The target, a bacterial antitoxin, has the sequence: MSTHPVNEAAKNLQQLIDEVIESHKPVIITNEGNNAVLLSEEDWSSIQETLYLLAVPGMRESIKEGLAAPIEDCAD

The starting design, a minibinder of 78 residues, has the sequence: SERALYRRLLVIHLEAAKRIVAAARPSPELEEAARVFQARAREMARVLEDPGSSSEDFYEAFRRLRLALRPVRERAAQ

A model of the two together, with the target as the first chain:
């Protein structure tokens, strides 16, 4: 994850947009302690969708059970 | 680690699909969507198990999985 001061980011904004899309990794833009994150719209949507799924009642308990049993899927 | 993150994402989406299908009225369209989703999940599991897989391989397998869940959700809402 790369970090860029706001003045540098402004000069290179198109390049930073291309970078987040191509690499699928966010960029941090710093502005005197007020930091922001630049990420692709697709990756933002992915995060929001994942959070939505985790909010389904009982989902966190099901996930804990699934993670506790990866041996069945991965041990072999 | 990045592999561990994507493994958790796979489990999240698998459990979500299971619950969505279980709560929905059966239909041939839902069964087809679920079959496609399951195929993407198996592909992602293979990618996660392969030590040669790259970060891009993880992302792309997960992208296909996410896209396959959309028809499952859509058909289940009908």
């Amino acid at each position: 994850m790369s970090t860029h001061p706001v003045n540098e980011a402004a000069k290179n904004l198109q390049q930073l947009i291309d970078e987040v899309i191509e690499s699928h990794k966010p960029v941090i833009i710093t502005n005197e302690g007020n930091n922001a994150v630049l990420l692709s719209e697709e990756d933002w949507s992915s995060i929001q969708e994942t959070l939505y799924l985790l909010a389904v009642p009982g989902m966190r308990e099901s996930i804990k059970e699934g993670l506790a049993a990866p041996i069945e899927d991965c041990a072999d | 680690s990045e592999r561990a993150l994507y493994r958790r994402l796979l489990v999240i989406h698998l459990e979500a699909a299971k619950r969505i299908v279980a709560a929905a009225r059966p239909s041939p369209e839902l069964e087809e969507a679920a079959r496609v989703f399951q195929a993407r999940a198996r592909e992602m599991a293979r990618v996660l198990e392969d030590p040669g897989s790259s970060s891009e391989d993880f992302y792309e397998a997960f992208r296909r999985l996410r896209l396959a869940l959309r028809p499952v959700r859509e058909r289940a809402a009908q």

The site is largely helical. The binder's helix 1 lies against a nonpolar patch formed by target Leu53, Leu54, Met59, Ile63 and Leu67, while helix 3 meets a polar stretch that includes target Glu42, Asp43, Ser46 and Glu49. All structures here are computed, and every binding outcome is a prediction drawn from a modelled interface, not a measurement. Each mutant is built on the running best, initially the starting design, and compared with it.

The first mutant combines A16I, E56F and R66K. Binder Ala16 rests on target Leu53, Glu56 hydrogen-bonds to target His24, and Arg66 forms a salt bridge with target Glu42 and a hydrogen bond with target Ser46. The modelled interaction gets much weaker. No reliable binding position emerges, and the loss cannot be assigned to any one mutation.

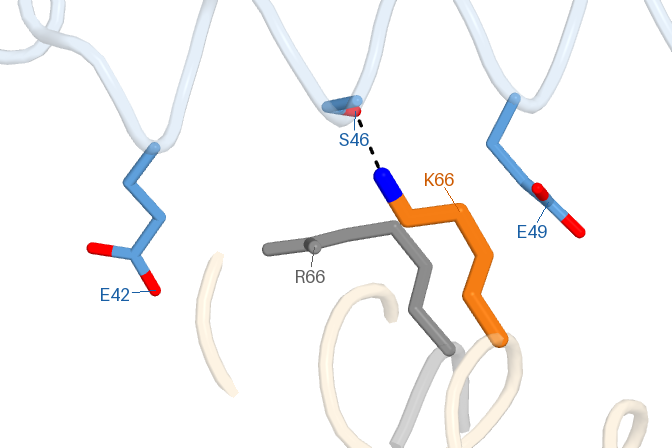
R66K beside target Glu42, Ser46 and Glu49, with the old side chain gray, the new one orange and target residues blue. In every panel, a dashed line is a polar contact in that particular model; only those that persist from model to model count as bonds in the text.

H13F and E15Q alter helix 1, where His13 touches target Leu53 and Glu15 lies against target Ser62 and Ile63. The predicted effect is strongly negative, and the binder's placement becomes uncertain. Either the larger, nonpolar ring or the lost charge could be responsible.

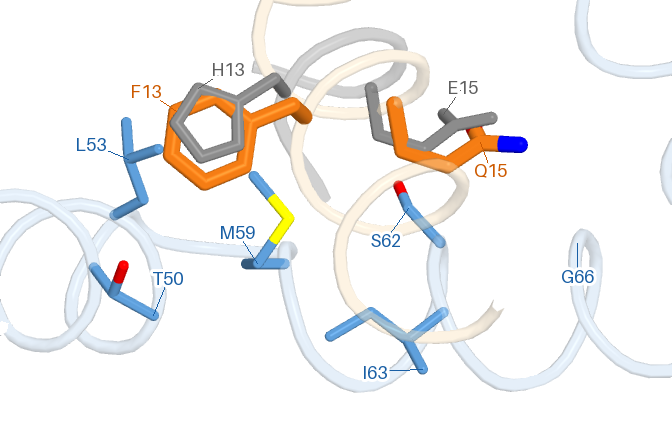
H13F and E15Q near target Thr50, Leu53, Met59, Ser62 and Ile63.

A16D, Y59L and R66H replace the alanine on target Leu53, the tyrosine that touches target His24 and hydrogen-bonds to Asp43, and the arginine paired with target Glu42. The modelled interaction weakens sharply, leaving no dependable structure. A carboxylate beside a leucine is plausibly costly, as is shortening two hydrogen-bonding side chains.

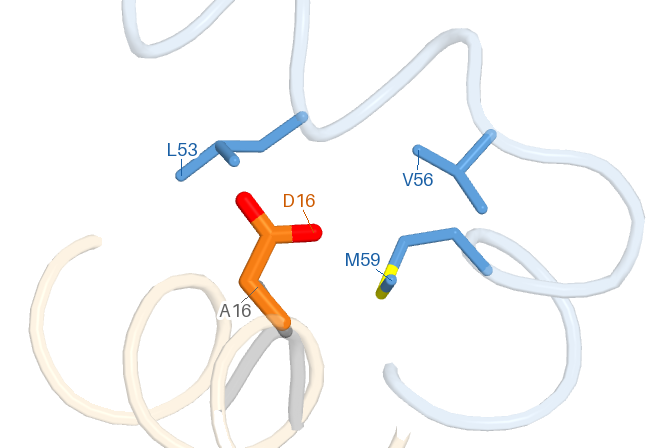
A16D, laid onto the earlier design's pose, near target Leu53, Val56 and Met59.

E15L and Y59S change the glutamate beside target Ser62 and Ile63 and the tyrosine bonded to target Asp43. The predicted effect is negative. The new contacts are unresolved, though serine probably cannot place its hydroxyl as far out as tyrosine does.

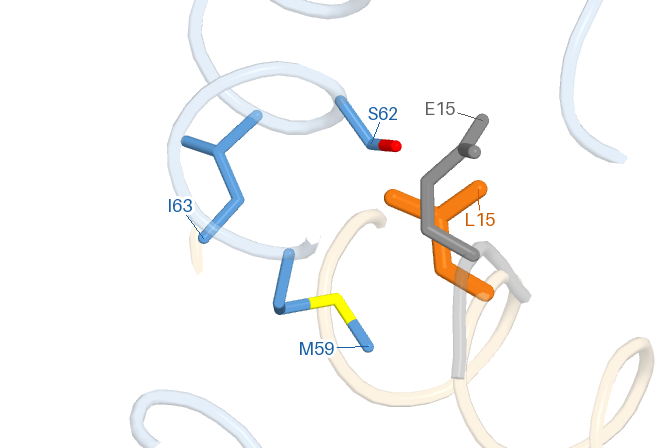
E15L beside target Met59, Ser62 and Ile63.

I12W comes with Y59H and R66Q. Binder Ile12 nestles among target Leu53, Leu54 and Ile63, while the other two positions engage target Asp43 and Glu42. The modelled interaction gets weaker, with no trustworthy placement. Tryptophan may crowd the nonpolar patch, but the altered polar residues could equally explain the result.

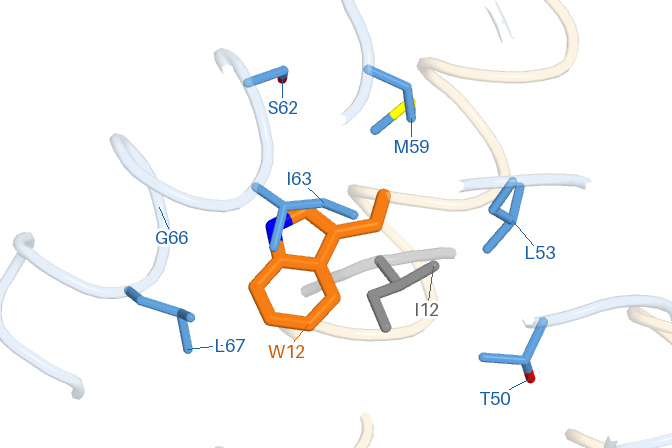
I12W among target Thr50, Leu53, Met59, Ile63 and Leu67.

E49D and R63I affect binder Glu49, on helix 2 with no lasting target contact, and binder Arg63, which grazes target Glu42. The predicted effect is negative, and the complex is poorly defined. Such sparse original contacts do not explain the loss.

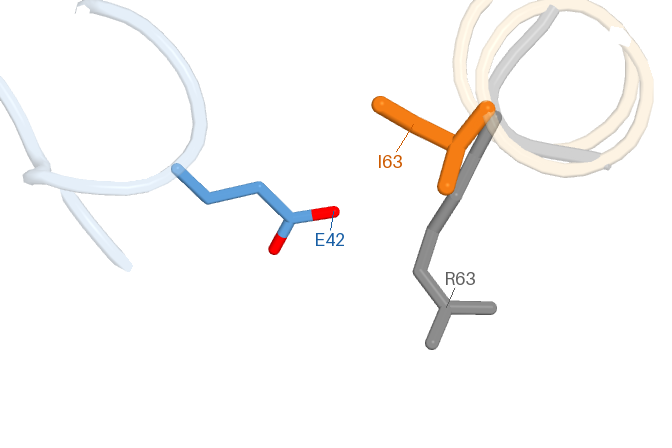
R63I, laid onto the earlier design's pose, beside target Glu42.

V11K and R66L replace the valine seated against target Ile63, Gly66 and Leu67 and the arginine that engages target Glu42 and Ser46. The modelled interaction becomes far weaker, and no clear arrangement remains. Both mutations look mismatched, since one brings a charge to a nonpolar surface and the other offers a hydrocarbon to polar partners.

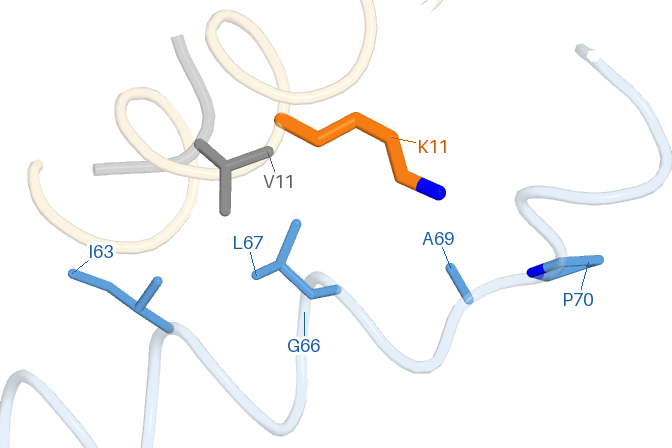
V11K near target Ile63, Gly66, Leu67, Ala69 and Pro70.

R66K alone keeps the positive charge at the position facing target Glu42 and Ser46. Its predicted effect is negative, and the binder cannot be placed with confidence. Charge is apparently not enough. Arginine reaches farther than lysine, and its flat guanidinium group can donate hydrogen bonds in several directions, which probably lets it serve both partners at once.

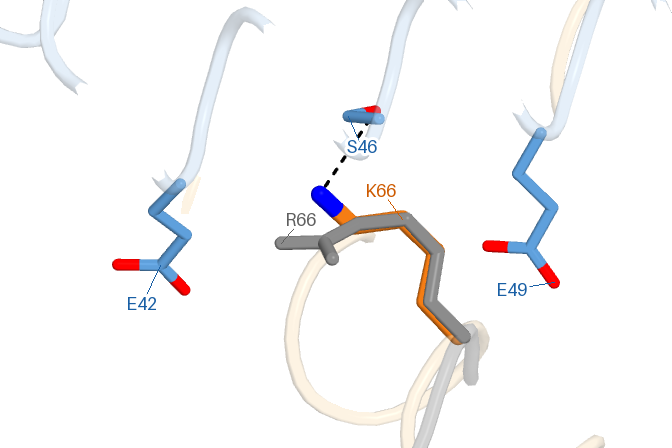
R66K facing target Glu42, Ser46 and Glu49.

L10F, L14V and R19H all lie on helix 1. Neither leucine has a persistent target contact, while Arg19 lies against target Gly58 and Met59 and hydrogen-bonds to the backbone of target Pro57. The modelled interaction gets stronger, and this mutant becomes the running best. Binder Phe10 now reaches target Ile71, Cys74 and Ala75, and Val14 brushes target Cys74. His19 stays against target Gly58 and Met59 and hydrogen-bonds to target Ser62. The phenyl ring plausibly extends the interface onto another nonpolar patch, although its share is not isolated.

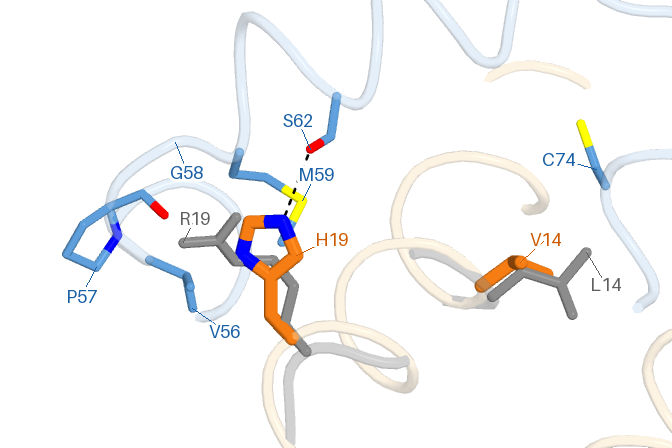
R19H and L14V with target Pro57, Gly58, Met59, Ser62 and Cys74.

A16G removes the methyl group that rests on target Leu53. The predicted effect is positive, and the mutation is carried forward. Gly16 only skims target Leu53 and Met59, but binder Val14 now settles against target Cys74, and binder Lys18 hydrogen-bonds to that cysteine's backbone. Binder Arg66 and Arg70 lose salt bridges to target Glu49. Glycine usually destabilizes a helix, so the benefit may come from letting helix 1 seat itself a little differently.

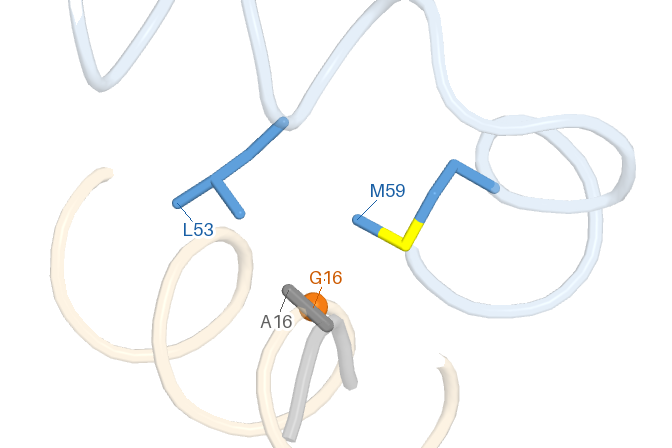
A16G beside target Leu53 and Met59.

E56L, F62V and R73W change helix 3. Glu56 and Phe62 make only glancing contact with target His24 and Ser46, respectively, whereas Arg73 pairs with target Glu49 and leans on target Tyr52. A large negative effect is predicted, with no reliable complex. Tryptophan cannot keep the salt bridge, and shrinking Phe62 might disturb the binder's own packing.

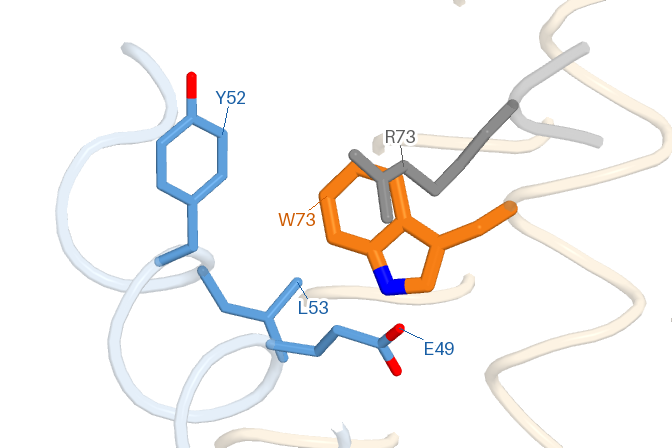
R73W near target Glu49, Tyr52 and Leu53.

F10W and R66V enlarge the ring on target Ile71, Cys74 and Ala75 and shorten the side chain bonded to target Glu42 and Ser46. The modelled interaction gets much weaker. Trp10 keeps the same partners, while Val66 merely touches target Ser46. The lost polar bonds are the likelier cause, though this pair cannot establish that.

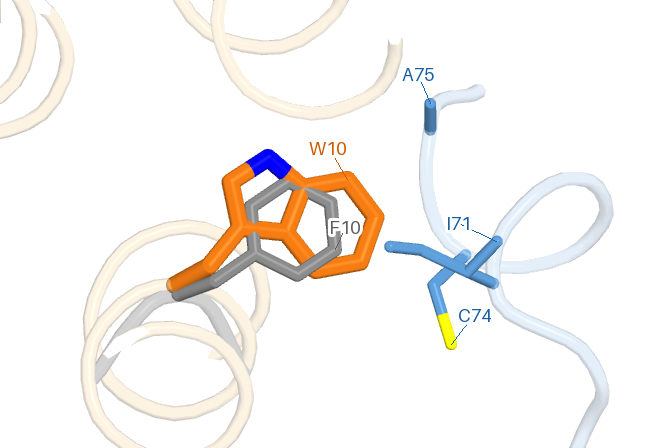
F10W against target Ile71, Cys74 and Ala75.

F10I, Y59Q and R66T replace the ring on target Ile71, the tyrosine bonded to target Asp43 and the arginine paired with target Glu42. The predicted effect is strongly negative. The binder has no well-defined position, perhaps because smaller side chains withdraw support from both ends of the site.

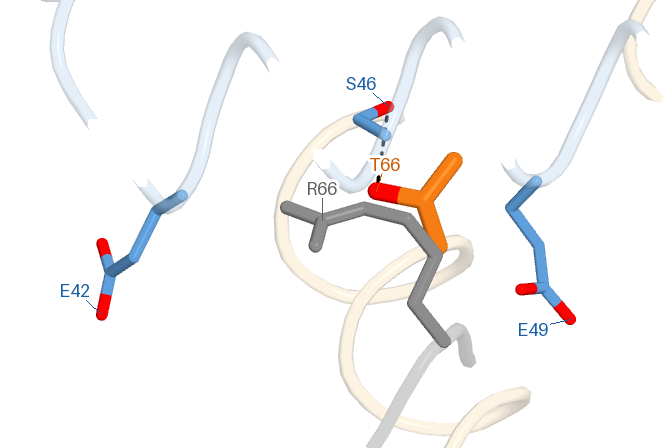
R66T near target Glu42, Ser46 and Glu49.

R66V by itself removes the guanidinium group held between target Glu42 and Ser46. The modelled interaction becomes far weaker. Valine touches the serine but makes neither polar bond, and a new salt bridge from binder Arg63 to target Glu42 evidently does not compensate. This mutation is thus enough to account for the large loss seen when it accompanies F10W.

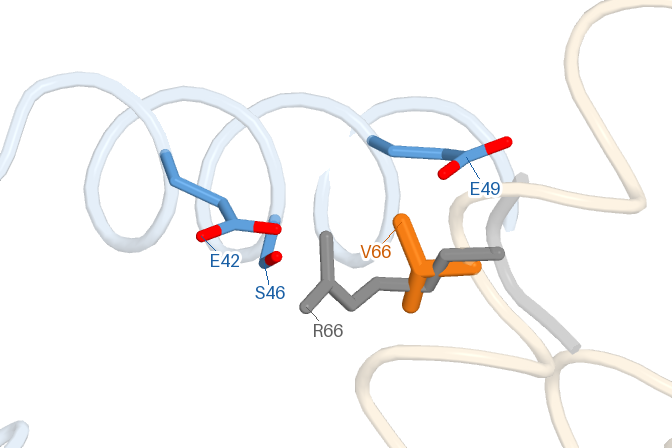
R66V beside target Glu42, Ser46 and Glu49.

R8L and E49R change binder Arg8, which only grazes target Leu67, and binder Glu49, which in the running best touches target Ile71 and sits close to target Glu72. The modelled interaction strengthens, and both mutations join the running best. Leu8 packs against target Leu67, and Arg49 keeps the contact with target Ile71 while forming a salt bridge with target Glu72. Binder Ala45 also meets that isoleucine. Turning charge repulsion into attraction and matching leucine with leucine are both plausible contributions.

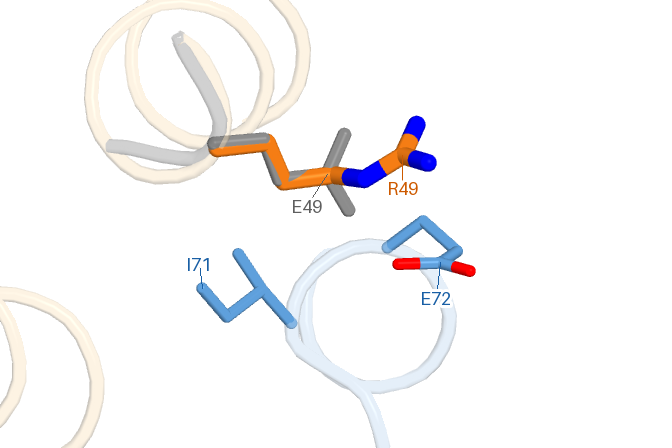
E49R beside target Ile71 and Glu72.

L48I, E56S and L69A alter a leucine on target Ile71, a glutamate now without a regular partner, and a leucine on target Glu49 and Leu53. The predicted effect is roughly neutral, so the running best stands. Ile48 retains its contact, Ser56 has none, and binder Ala69 loses hold of the target. Binder His13 gains a hydrogen bond to target Thr50, which may help offset the lost packing.

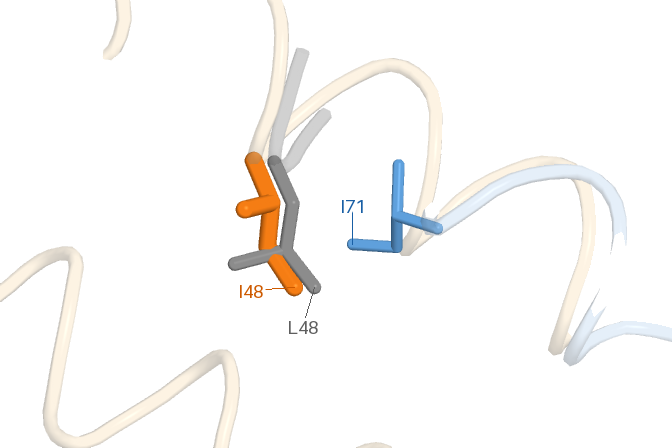
L48I against target Ile71.

R73K replaces the arginine that pairs with target Glu49 and leans on target Tyr52. The modelled interaction is essentially unchanged, and the mutation is not kept. Lysine preserves the salt bridge but gives up the tyrosine contact. Here, unlike at position 66, a positive charge seems to suffice.

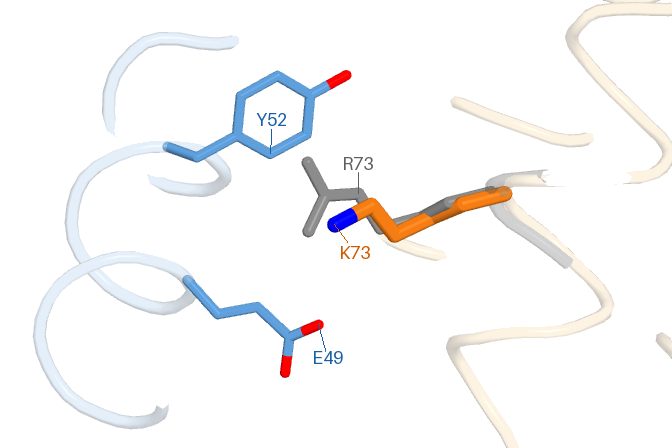
R73K near target Glu49 and Tyr52.

V11Y and A41M enlarge the valine on target Ile63, Gly66 and Leu67 and a helix 2 alanine on target Ala75. The predicted effect is large and negative. Met41 keeps its partner, while Tyr11 leaves target Ile63, reaches target Ile71 and Cys74, and hydrogen-bonds to the backbone of target Gly66 and Ala69. Meanwhile binder Leu8, Phe10 and Val14 lose their contacts with target Leu67, Ala75 and Cys74, respectively. The added bulk may prop the surfaces apart, so that one residue gains contacts at its neighbours' expense.

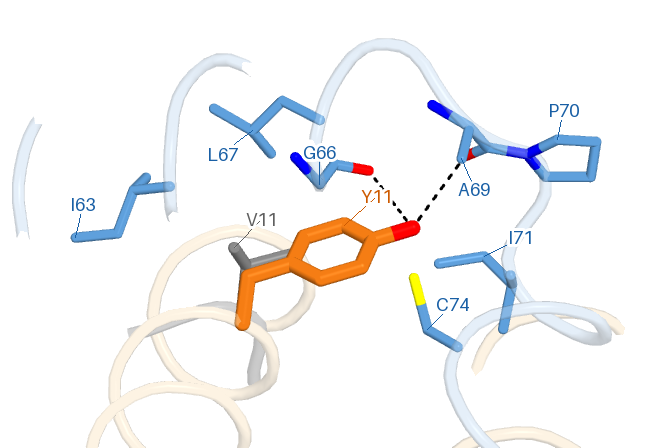
V11Y among target Ile63, Gly66, Leu67, Ala69, Ile71 and Cys74.

The best design overall carries R8L, L10F, L14V, A16G, R19H and E49R, and its modelled interaction is far stronger than that of the start. Its sequence is: SERALYRLLFVIHVEGAKHIVAAARPSPELEEAARVFQARAREMARVLRDPGSSSEDFYEAFRRLRLALRPVRERAAQ

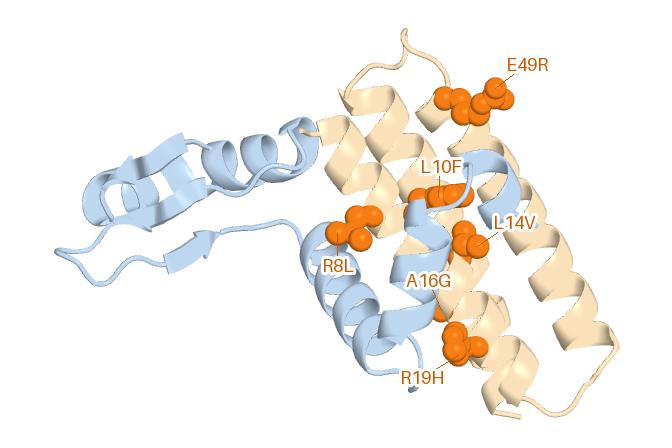
The whole final complex, with the target pale blue, the binder pale orange and side chains that differ from the start as orange spheres.

For this target, the predictions favor a closely fitted, largely nonpolar face on helix 1. Binder Leu8, Val11 and Ile12 cover the patch running from target Leu53 to Leu67, with glycine preferred at position 16. Binder Phe10 and Val14 extend the contact to target Ile71, Cys74 and Ala75, while binder His19 hydrogen-bonds to target Ser62 and the Pro57 backbone.

Around that face, the predictions favor partners for the target's acidic residues: arginine specifically at binder position 66 for Glu42 and nearby Ser46, and either arginine or lysine at 73 for target Glu49. Arginine at 49 for target Glu72 and tyrosine at 59 for target Asp43 also appear suitable, though the evidence comes only from combined mutations. The clearest thing to avoid is replacing Arg66, even with lysine. Combined mutations also argue, less directly, against charge or extra bulk at positions 11 and 16 and against an acidic side chain facing target Glu72.